# Side chains at a minibinder interface with a DUF6894 protein

The target is a DUF6894 domain-containing protein from Rubellimicrobium, possibly just one domain of it: MPKYVFHFPSSPDLQPIEEVFDSPDAVLTEAATLAGQLMKDQAVDFWRSPDRRLYVTDEQGAIVCTLRFVGSTSGELET

The starting design is an 88-residue minibinder: GPLYAKFAPMFDHPEDKAEHMREMRASMREFMEKKGADIAEVAAEMRRNGSLSPENRAKHAQVKLVYMMMVRRLDRRARQIIRARAAQ

A model of the two together, with the target as the first chain:
């Protein structure tokens, strides 16, 4: 089965995770699931750096997808 | 345990359940070989201090992601086995 590597450049203490998938759609679903879990786990600190990303590479190192999750605040919270 | 309770009811055929249970046990063994020490360290620090150092917070986060991905892989395998049966 093809291998993919999940990278967490916005969470430098997390090591890349390798997993196998039979379907490209399963890879994209897994990436979205990981992004949701990271957002949940990082909620307390998210606003210290509210532009986070993860990306997935195939066996050749080519990027298959990138997920970026960005927060912004209204002017009232910025004063 | 919790994974047996999750996956066992998905199978109508004993041989399919047995195949998946073998994969489940192998996956759990590998996970504990790779992450068992980190799990124990995180648990011990939490018992002693009621909180985790930055290093052990990262270990805990890593363990949770790896476990979640393992469970999701086992779920995909269970569904493949079921689909293969249905195609016969």
């Amino acid at each position: 089965m093809p291998k993919y590597v999940f990278h967490f450049p916005s969470s430098p203490d997390l090591q890349p995770i390798e997993e196998v998938f039979d379907s490209p759609d399963a890879v994209l679903t897994e990436a979205a699931t990981l992004a949701g879990q990271l957002m949940k786990d990082q909620a307390v600190d998210f606003w210290r750096s509210p532009d986070r990303r993860l990306y997935v590479t195939d066996e050749q190192g080519a990027i298959v997808c990138t997920l970026r999750f960005v927060g912004s605040t209204s002017g009232e919270l910025e004063t | 345990g919790p994974l047996y309770a999750k996956f066992a009811p998905m199978f109508d055929h004993p041989e399919d359940k047995a195949e998946h249970m073998r994969e489940m046990r192998a996956s759990m063994r590998e996970f504990m070989e790779k992450k068992g020490a980190d799990i124990a360290e995180v648990a011990a620090e939490m018992r002693r201090n009621g909180s985790l150092s930055p290093e052990n917070r990262a270990k805990h986060a890593q363990v949770k992601l790896v476990y979640m991905m393992m469970v999701r892989r086992l779920d995909r395998r269970a569904r493949q086995i079921i689909r293969a049966r249905a195609a016969q």

The site combines a target helix, carrying Glu30, Thr33, Leu34, Gln37, Leu38 and Asp41, with a strand and loops running from Asp13 to Asp22. Hydrophobic residues, including Leu14, Ile17 and Leu34, lie among acidic ones. The binder meets them with its third helix, where every changed residue sits unless another location is given.

All structures and binding effects described here are computed, and none is measured. Each step alters the working design, the best so far, and is judged against it.

## The central patch and its acidic border

Step 1 is Lys35Arg/Leu65Glu/Met69Glu. Lys35, in the binder's second helix, has no steady target contact. Leu65 rests against target Leu14, Ile17 and Gln37, and Met69 against Phe6, Ile17, Glu19, Glu30 and Leu34. The result is a large predicted loss, and the starting design stays. The model cannot place the variant reliably, plausibly because the new carboxylates would face hydrophobic residues on an already acidic surface.

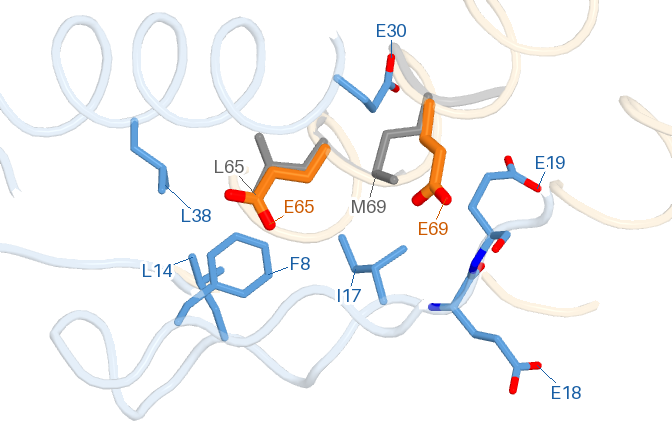
Met69Glu and Leu65Glu are laid onto the earlier pose near target Leu14, Ile17 and Glu19, with old side chains gray, new ones orange and target residues blue. In every panel, a dashed line is a polar contact in that particular model; the text goes by what most predictions agree on, which may be fewer bonds.

Step 2, Arg72Tyr, replaces an arginine that lies against target Glu30 and Thr33, forming a salt bridge with the first and a hydrogen bond with the second. The change is predicted to impair binding severely. Tyrosine still touches Glu30 but makes neither bond, and a new bridge from binder Arg76 to target Glu19 apparently cannot compensate.

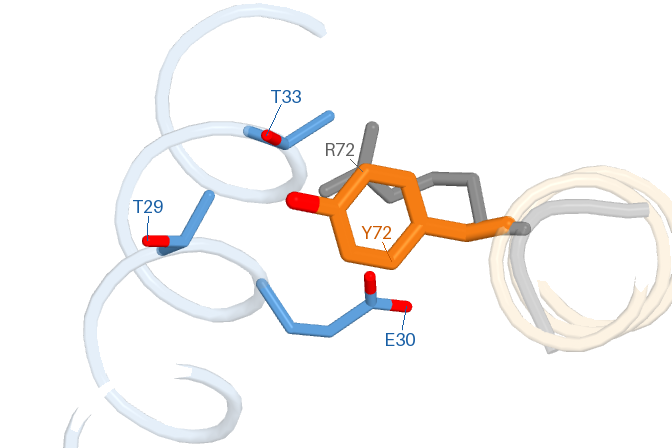
Arg72Tyr is shown beside target Thr29, Glu30 and Thr33.

Step 3 combines Ala61Asp/Met69Phe/Arg73Gln. Ala61 grazes target Leu14, Met69 occupies the central patch around Ile17 and Leu34, and Arg73 forms a salt bridge with Glu19. By the model, this variant is far less likely to bind. Phe69 keeps most of methionine's partners and Asp61 still grazes Leu14, but Gln73 loses the bridge, and binder Arg72 loses its hydrogen bond to target Thr33. A more negative binder may suit this site poorly, though no change is isolated.

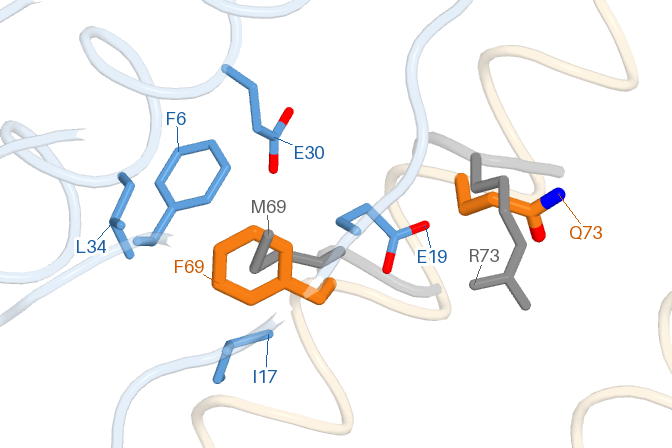
Met69Phe and Arg73Gln appear with target Phe6, Ile17, Glu19 and Leu34.

In step 4, Val66Gly removes a side chain that leans on target Ile17. The variant is predicted to bind more weakly. Glycine makes no lasting contact, and its flexibility may also destabilize the helix.

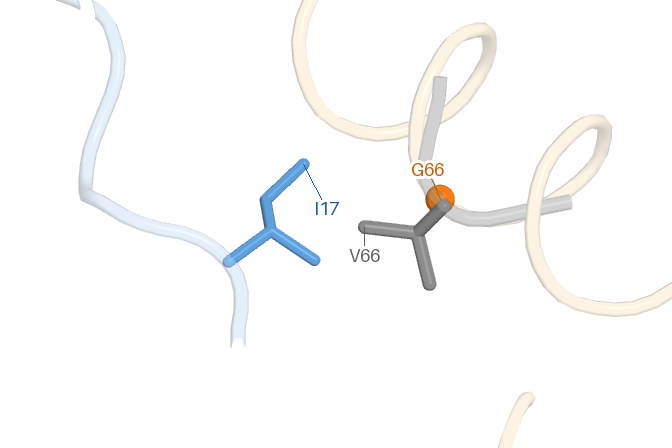
Val66Gly is shown opposite target Ile17.

Step 5 makes Ala58Gln/Arg72Leu/Arg76Lys. Ala58 touches target Asp13, both arginines pair with target Glu30, and Arg76 also lies against Phe21. A large predicted loss follows. Gln58 retains Asp13 and Leu72 contacts Glu30, Thr33 and Leu34, while Lys76 only brushes Phe21 and Glu30. The lost salt bridges are a likely cause: even lysine, still positive, does not reproduce arginine's pairing here.

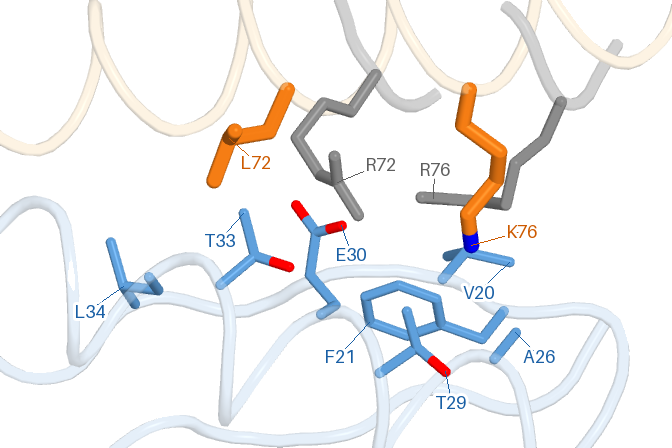
Arg72Leu and Arg76Lys are drawn with target Phe21, Glu30, Thr33 and Leu34.

Step 6 tries Arg72Gln alone, at the position bonded to target Glu30 and Thr33. It is predicted to impair binding. Glutamine touches Glu30 without either bond, and binder Gln80 loses its hydrogen bond to target Asp22. A neutral polar group seems a poor substitute for arginine's charge and reach.

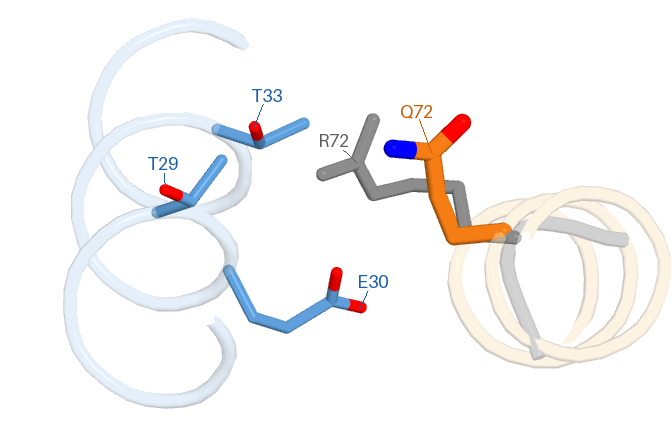
Arg72Gln appears next to target Thr29, Glu30 and Thr33.

## Along the target's strand and loops

Step 7 is Gln62Arg/Arg73Lys/Arg76Glu. Gln62 contacts target Leu14 and Gln15 and hydrogen-bonds to the Gln15 backbone, while Arg73 and Arg76 pair with target Glu19 and Glu30, respectively. Binding is predicted to be much weaker. No dependable arrangement of the complex emerges. Repulsion between the new Glu76 and target Glu30 is a reasonable suspect, although the other changes may contribute.

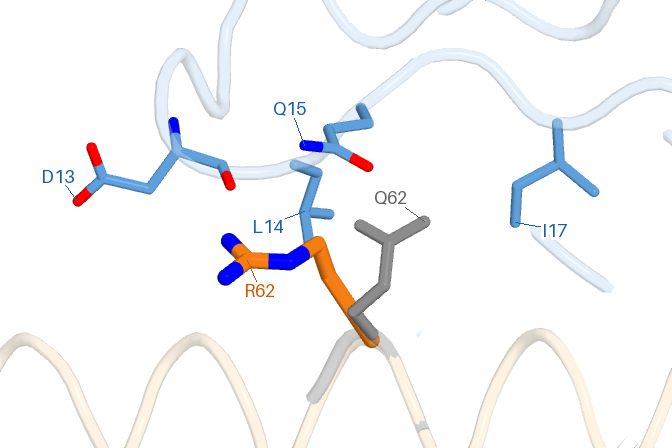
Gln62Arg is laid onto the earlier pose near target Asp13, Leu14, Gln15 and Ile17.

Step 8 brings Leu65Asp/Val66Phe/Arg72Gln. Leu65 and Val66 share target Ile17, and Arg72 holds Glu30 and Thr33. The model finds this variant far less likely to bind and gives it no trustworthy placement. Arg72Gln is unfavorable by itself; a charge at position 65 or a bulky ring at 66 could add to that cost.

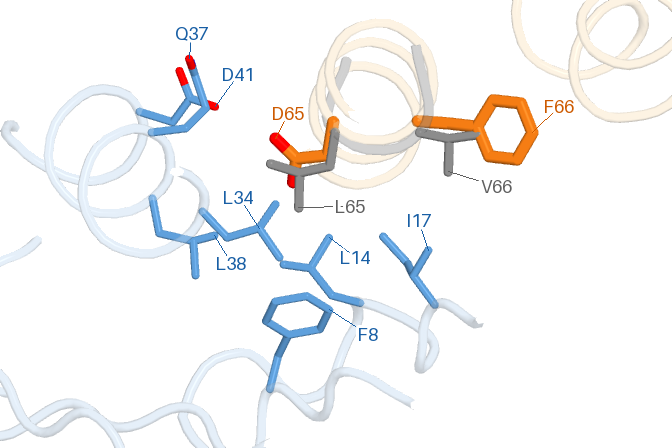
Leu65Asp and Val66Phe are laid onto the earlier pose beside target Leu14, Ile17 and Gln37.

Step 9, Met69Leu, alters only the residue spanning target Phe6, Ile17, Glu19, Glu30 and Leu34. The outcome is a predicted loss. Leucine merely skims Ile17, Glu19 and Glu30, while binder Leu65 picks up target Leu34. Because methionine and leucine are both hydrophobic, the difference probably lies in how their shapes fit among these neighbors.

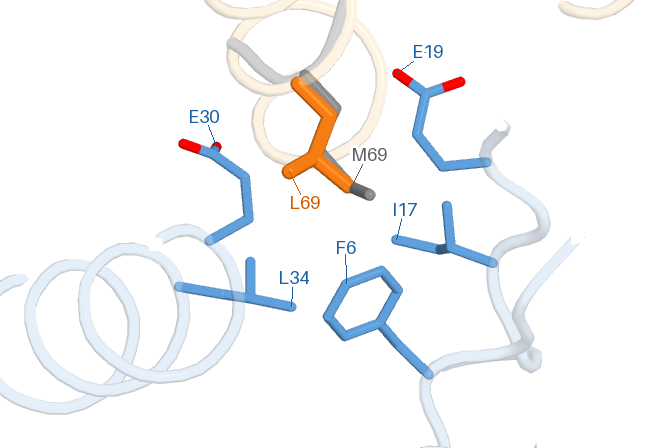
Met69Leu is shown among target Phe6, Ile17, Glu19, Glu30 and Leu34.

Step 10 joins Lys64Asn/Met69Tyr/Arg76Tyr. Lys64 and Arg76 form salt bridges with target Asp41 and Glu30, respectively, on either side of Met69 in the central patch. Together the changes are predicted to impair binding greatly. The binder's position becomes uncertain, but neither neutral replacement could keep its salt bridge, and tyrosine might crowd the center.

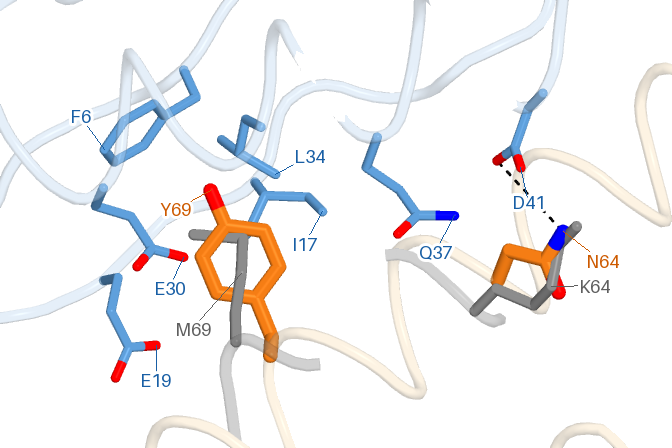
Met69Tyr and Lys64Asn appear with target Ile17, Leu34, Gln37 and Asp41.

Step 11 makes the single change Arg76Ile, where arginine lies against target Phe21 and pairs with Glu30. The predicted loss is large. Isoleucine has no stable contact with the target, suggesting that a short, uncharged side chain cannot serve either partner.

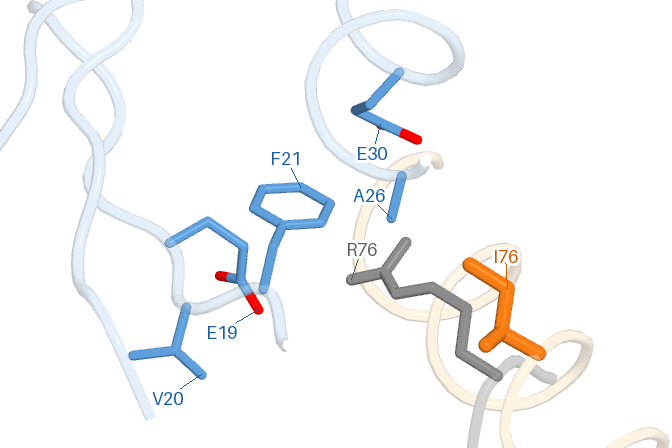
Arg76Ile is drawn near target Phe21, Ala26 and Glu30.

Step 12, Arg76Met, puts a long, flexible side chain in place of that same partner of target Phe21 and Glu30. This variant is predicted to bind much more weakly. Methionine only grazes target Ala26, and binder Met68 loses contact with target Thr33 and Leu34. Length alone appears insufficient, which points to arginine's flat, charged guanidinium group.

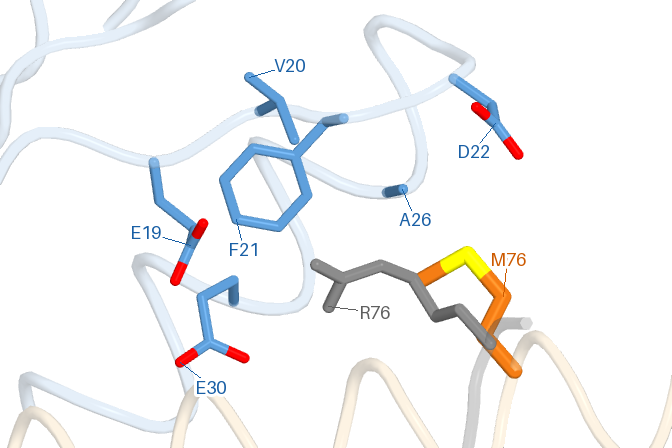
Arg76Met is shown with target Phe21, Asp22, Ala26 and Glu30.

In step 13, Val66Leu enlarges the residue resting on target Ile17. Predicted binding is essentially unchanged, and the working design keeps valine. Leucine preserves the Ile17 contact, so either aliphatic side chain seems adequate. The hydrogen bond from binder Gln80 to target Asp22 disappears without evident cost.

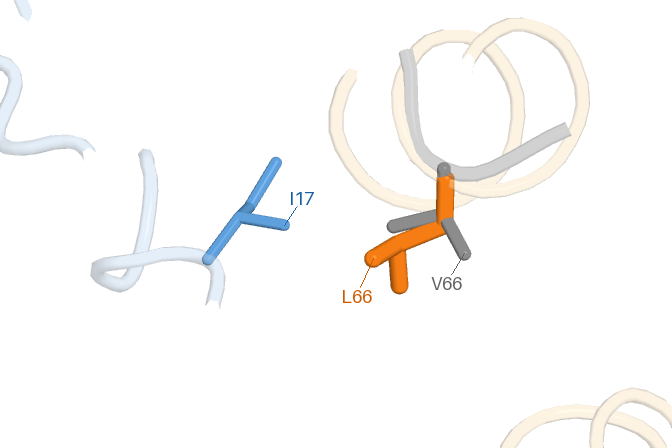
Val66Leu appears beside target Ile17.

## Facing the target's helix

Step 14 is His13Asp/Met68Phe/Arg72Gly. His13, in a binder loop, has no persistent target contact; Met68 lies against target Thr33, Leu34 and Gln37; and Arg72 bonds to Glu30 and Thr33. By the model, the variant is less likely to bind. The loop residue stays out of contact, Phe68 keeps Leu34 and Gln37, and Gly72 scarcely reaches Glu30. Losing the arginine probably contributes, but phenylalanine's effect cannot be separated.

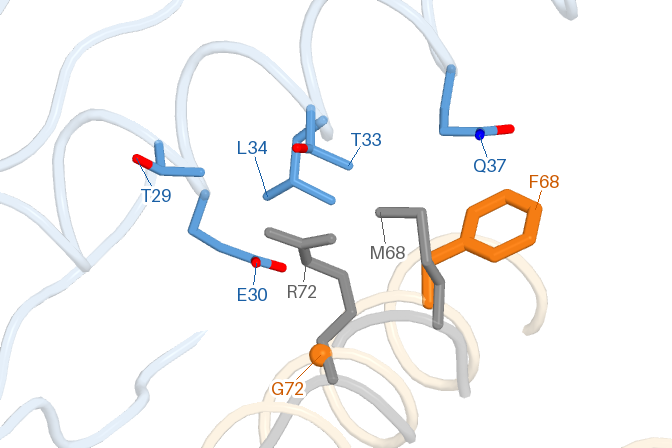
Met68Phe and Arg72Gly are drawn with target Glu30, Thr33, Leu34 and Gln37.

Step 15 combines Leu65Phe/Arg72Glu/Gln80Tyr. Leu65 touches target Leu14, Ile17 and Gln37, Arg72 pairs with Glu30, and Gln80 hydrogen-bonds to Asp22. The combination gives a large predicted loss. With no reliable placement, there are no new contacts to interpret, although reversing the charge opposite target Glu30 is a plausible cause.

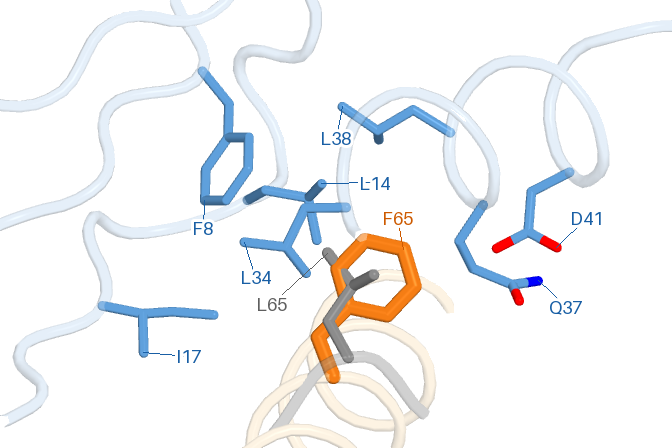
Leu65Phe is shown among target Leu14, Ile17, Gln37 and Leu38.

Step 16, Met68Leu, shortens the side chain lying along target Thr33, Leu34 and Gln37. The change is predicted to improve binding, and this variant becomes the working design. Leu68 keeps only Gln37, while binder Leu65 gains target Leu38. The contacts do not fully explain the gain; leucine's strong helical preference and lower flexibility may help.

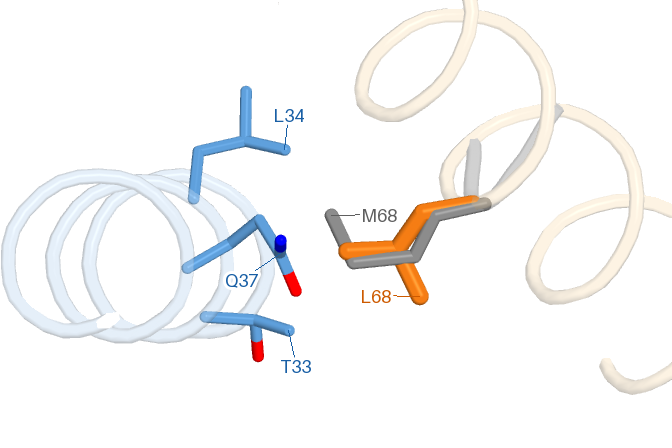
Met68Leu appears opposite target Thr33, Leu34 and Gln37.

Step 17 adds Leu65Tyr/Val66Leu/Met69Val. In the working design, Leu65 touches target Phe8, Ile17, Gln37 and Leu38, Val66 touches Ile17, and Met69 spans the central patch. The variant is predicted to bind more tightly, so all three changes are carried forward with Met68Leu.

Tyr65 lies against target Leu14, Gln37 and Leu38, and hydrogen-bonds to Asp41 and to the backbone of Gln37 and Leu38. Leu66 retains Ile17, Val69 meets Ile17, Glu19 and Leu34, and binder Ala61 settles against target Leu14. Tyrosine offers an appealing explanation, since its ring can cover hydrophobic surface while its hydroxyl reaches polar partners. The smaller valine may help accommodate it, but the credit belongs to the combination.

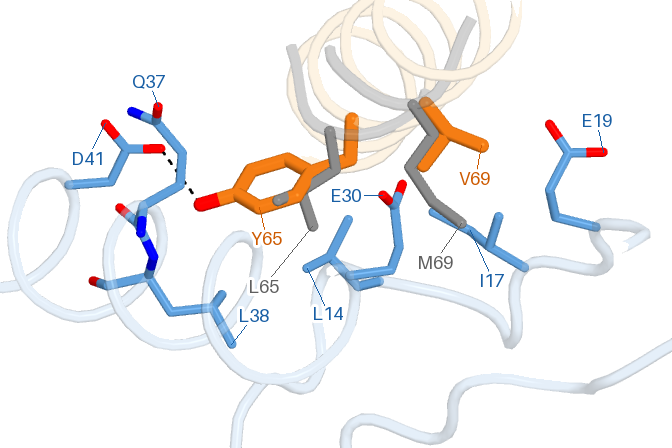
Leu65Tyr and Met69Val are shown with target Leu14, Ile17, Gln37, Leu38 and Asp41.

Step 18 makes Arg57His/Leu68Pro/Arg76Lys. Arg57 forms a salt bridge with target Asp13 in the working design, Leu68 touches Gln37, and Arg76 engages Phe21 and Glu30. The changes are predicted to impair binding sharply and are not kept. The model finds no convincing complex. Proline probably disrupts the contact helix, and the other replacements may weaken its salt bridges.

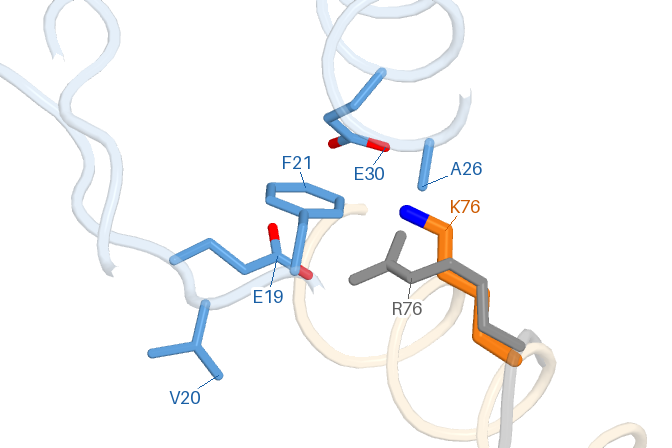
Arg76Lys is drawn beside target Glu19, Phe21 and Glu30.

Step 19, Arg72Ala, trims the arginine that still bonds to target Glu30 and Thr33. The model rates this variant far less likely to bind, and the working design stands. Alanine only brushes Glu30 and Leu34. Binder Tyr65 also loses its hydrogen bond to the target Leu38 backbone, and Arg73 its packing against Glu19, suggesting that Arg72 helps seat the whole helix.

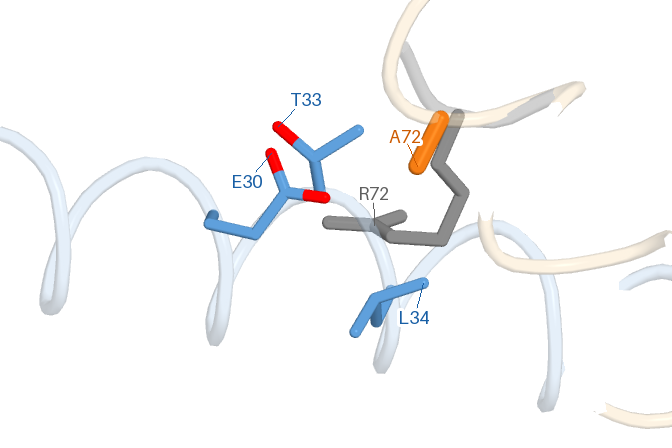
Arg72Ala is shown near target Glu30, Thr33 and Leu34, with the old binder laid onto the new pose.

## The whole interface

The best design overall carries Leu65Tyr/Val66Leu/Met68Leu/Met69Val, has a confidently modelled interface and is predicted to bind more tightly than the start: GPLYAKFAPMFDHPEDKAEHMREMRASMREFMEKKGADIAEVAAEMRRNGSLSPENRAKHAQVKYLYLVMVRRLDRRARQIIRARAAQ

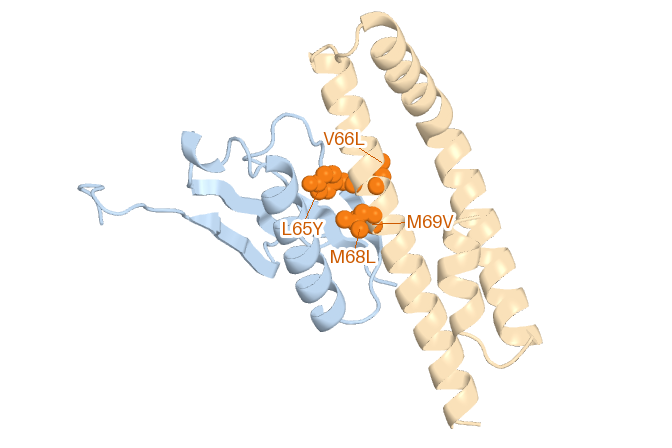
The final complex shows the target in pale blue and the binder in pale orange, with side chains that differ from the start as orange spheres.

The predictions favor a helix with a fitted hydrophobic center and positive side chains facing the target's acids. The clearest preference is for arginine at binder positions 72 and 76, both paired with target Glu30: every single replacement tried at either gives a predicted loss. Arg57, Lys64 and Arg73 bridge to target Asp13, Asp41 and Glu19, respectively, though none is tested alone.

In the center, the model favors valine or leucine at 66 against target Ile17, and leucine over methionine at 68 beside Gln37. It also favors Tyr65, reaching target Asp41 and the nearby backbone, in combination with Leu66 and Val69. Position 69 appears to need a hydrophobic shape matched to its neighbors, since leucine alone is a predicted loss there.

The predictions argue against removing the side chain at 66 or the arginines facing target Glu30. On the less direct evidence of combined changes, they also disfavor acidic residues at 65, 69, 72 or 76, and proline within the contact helix.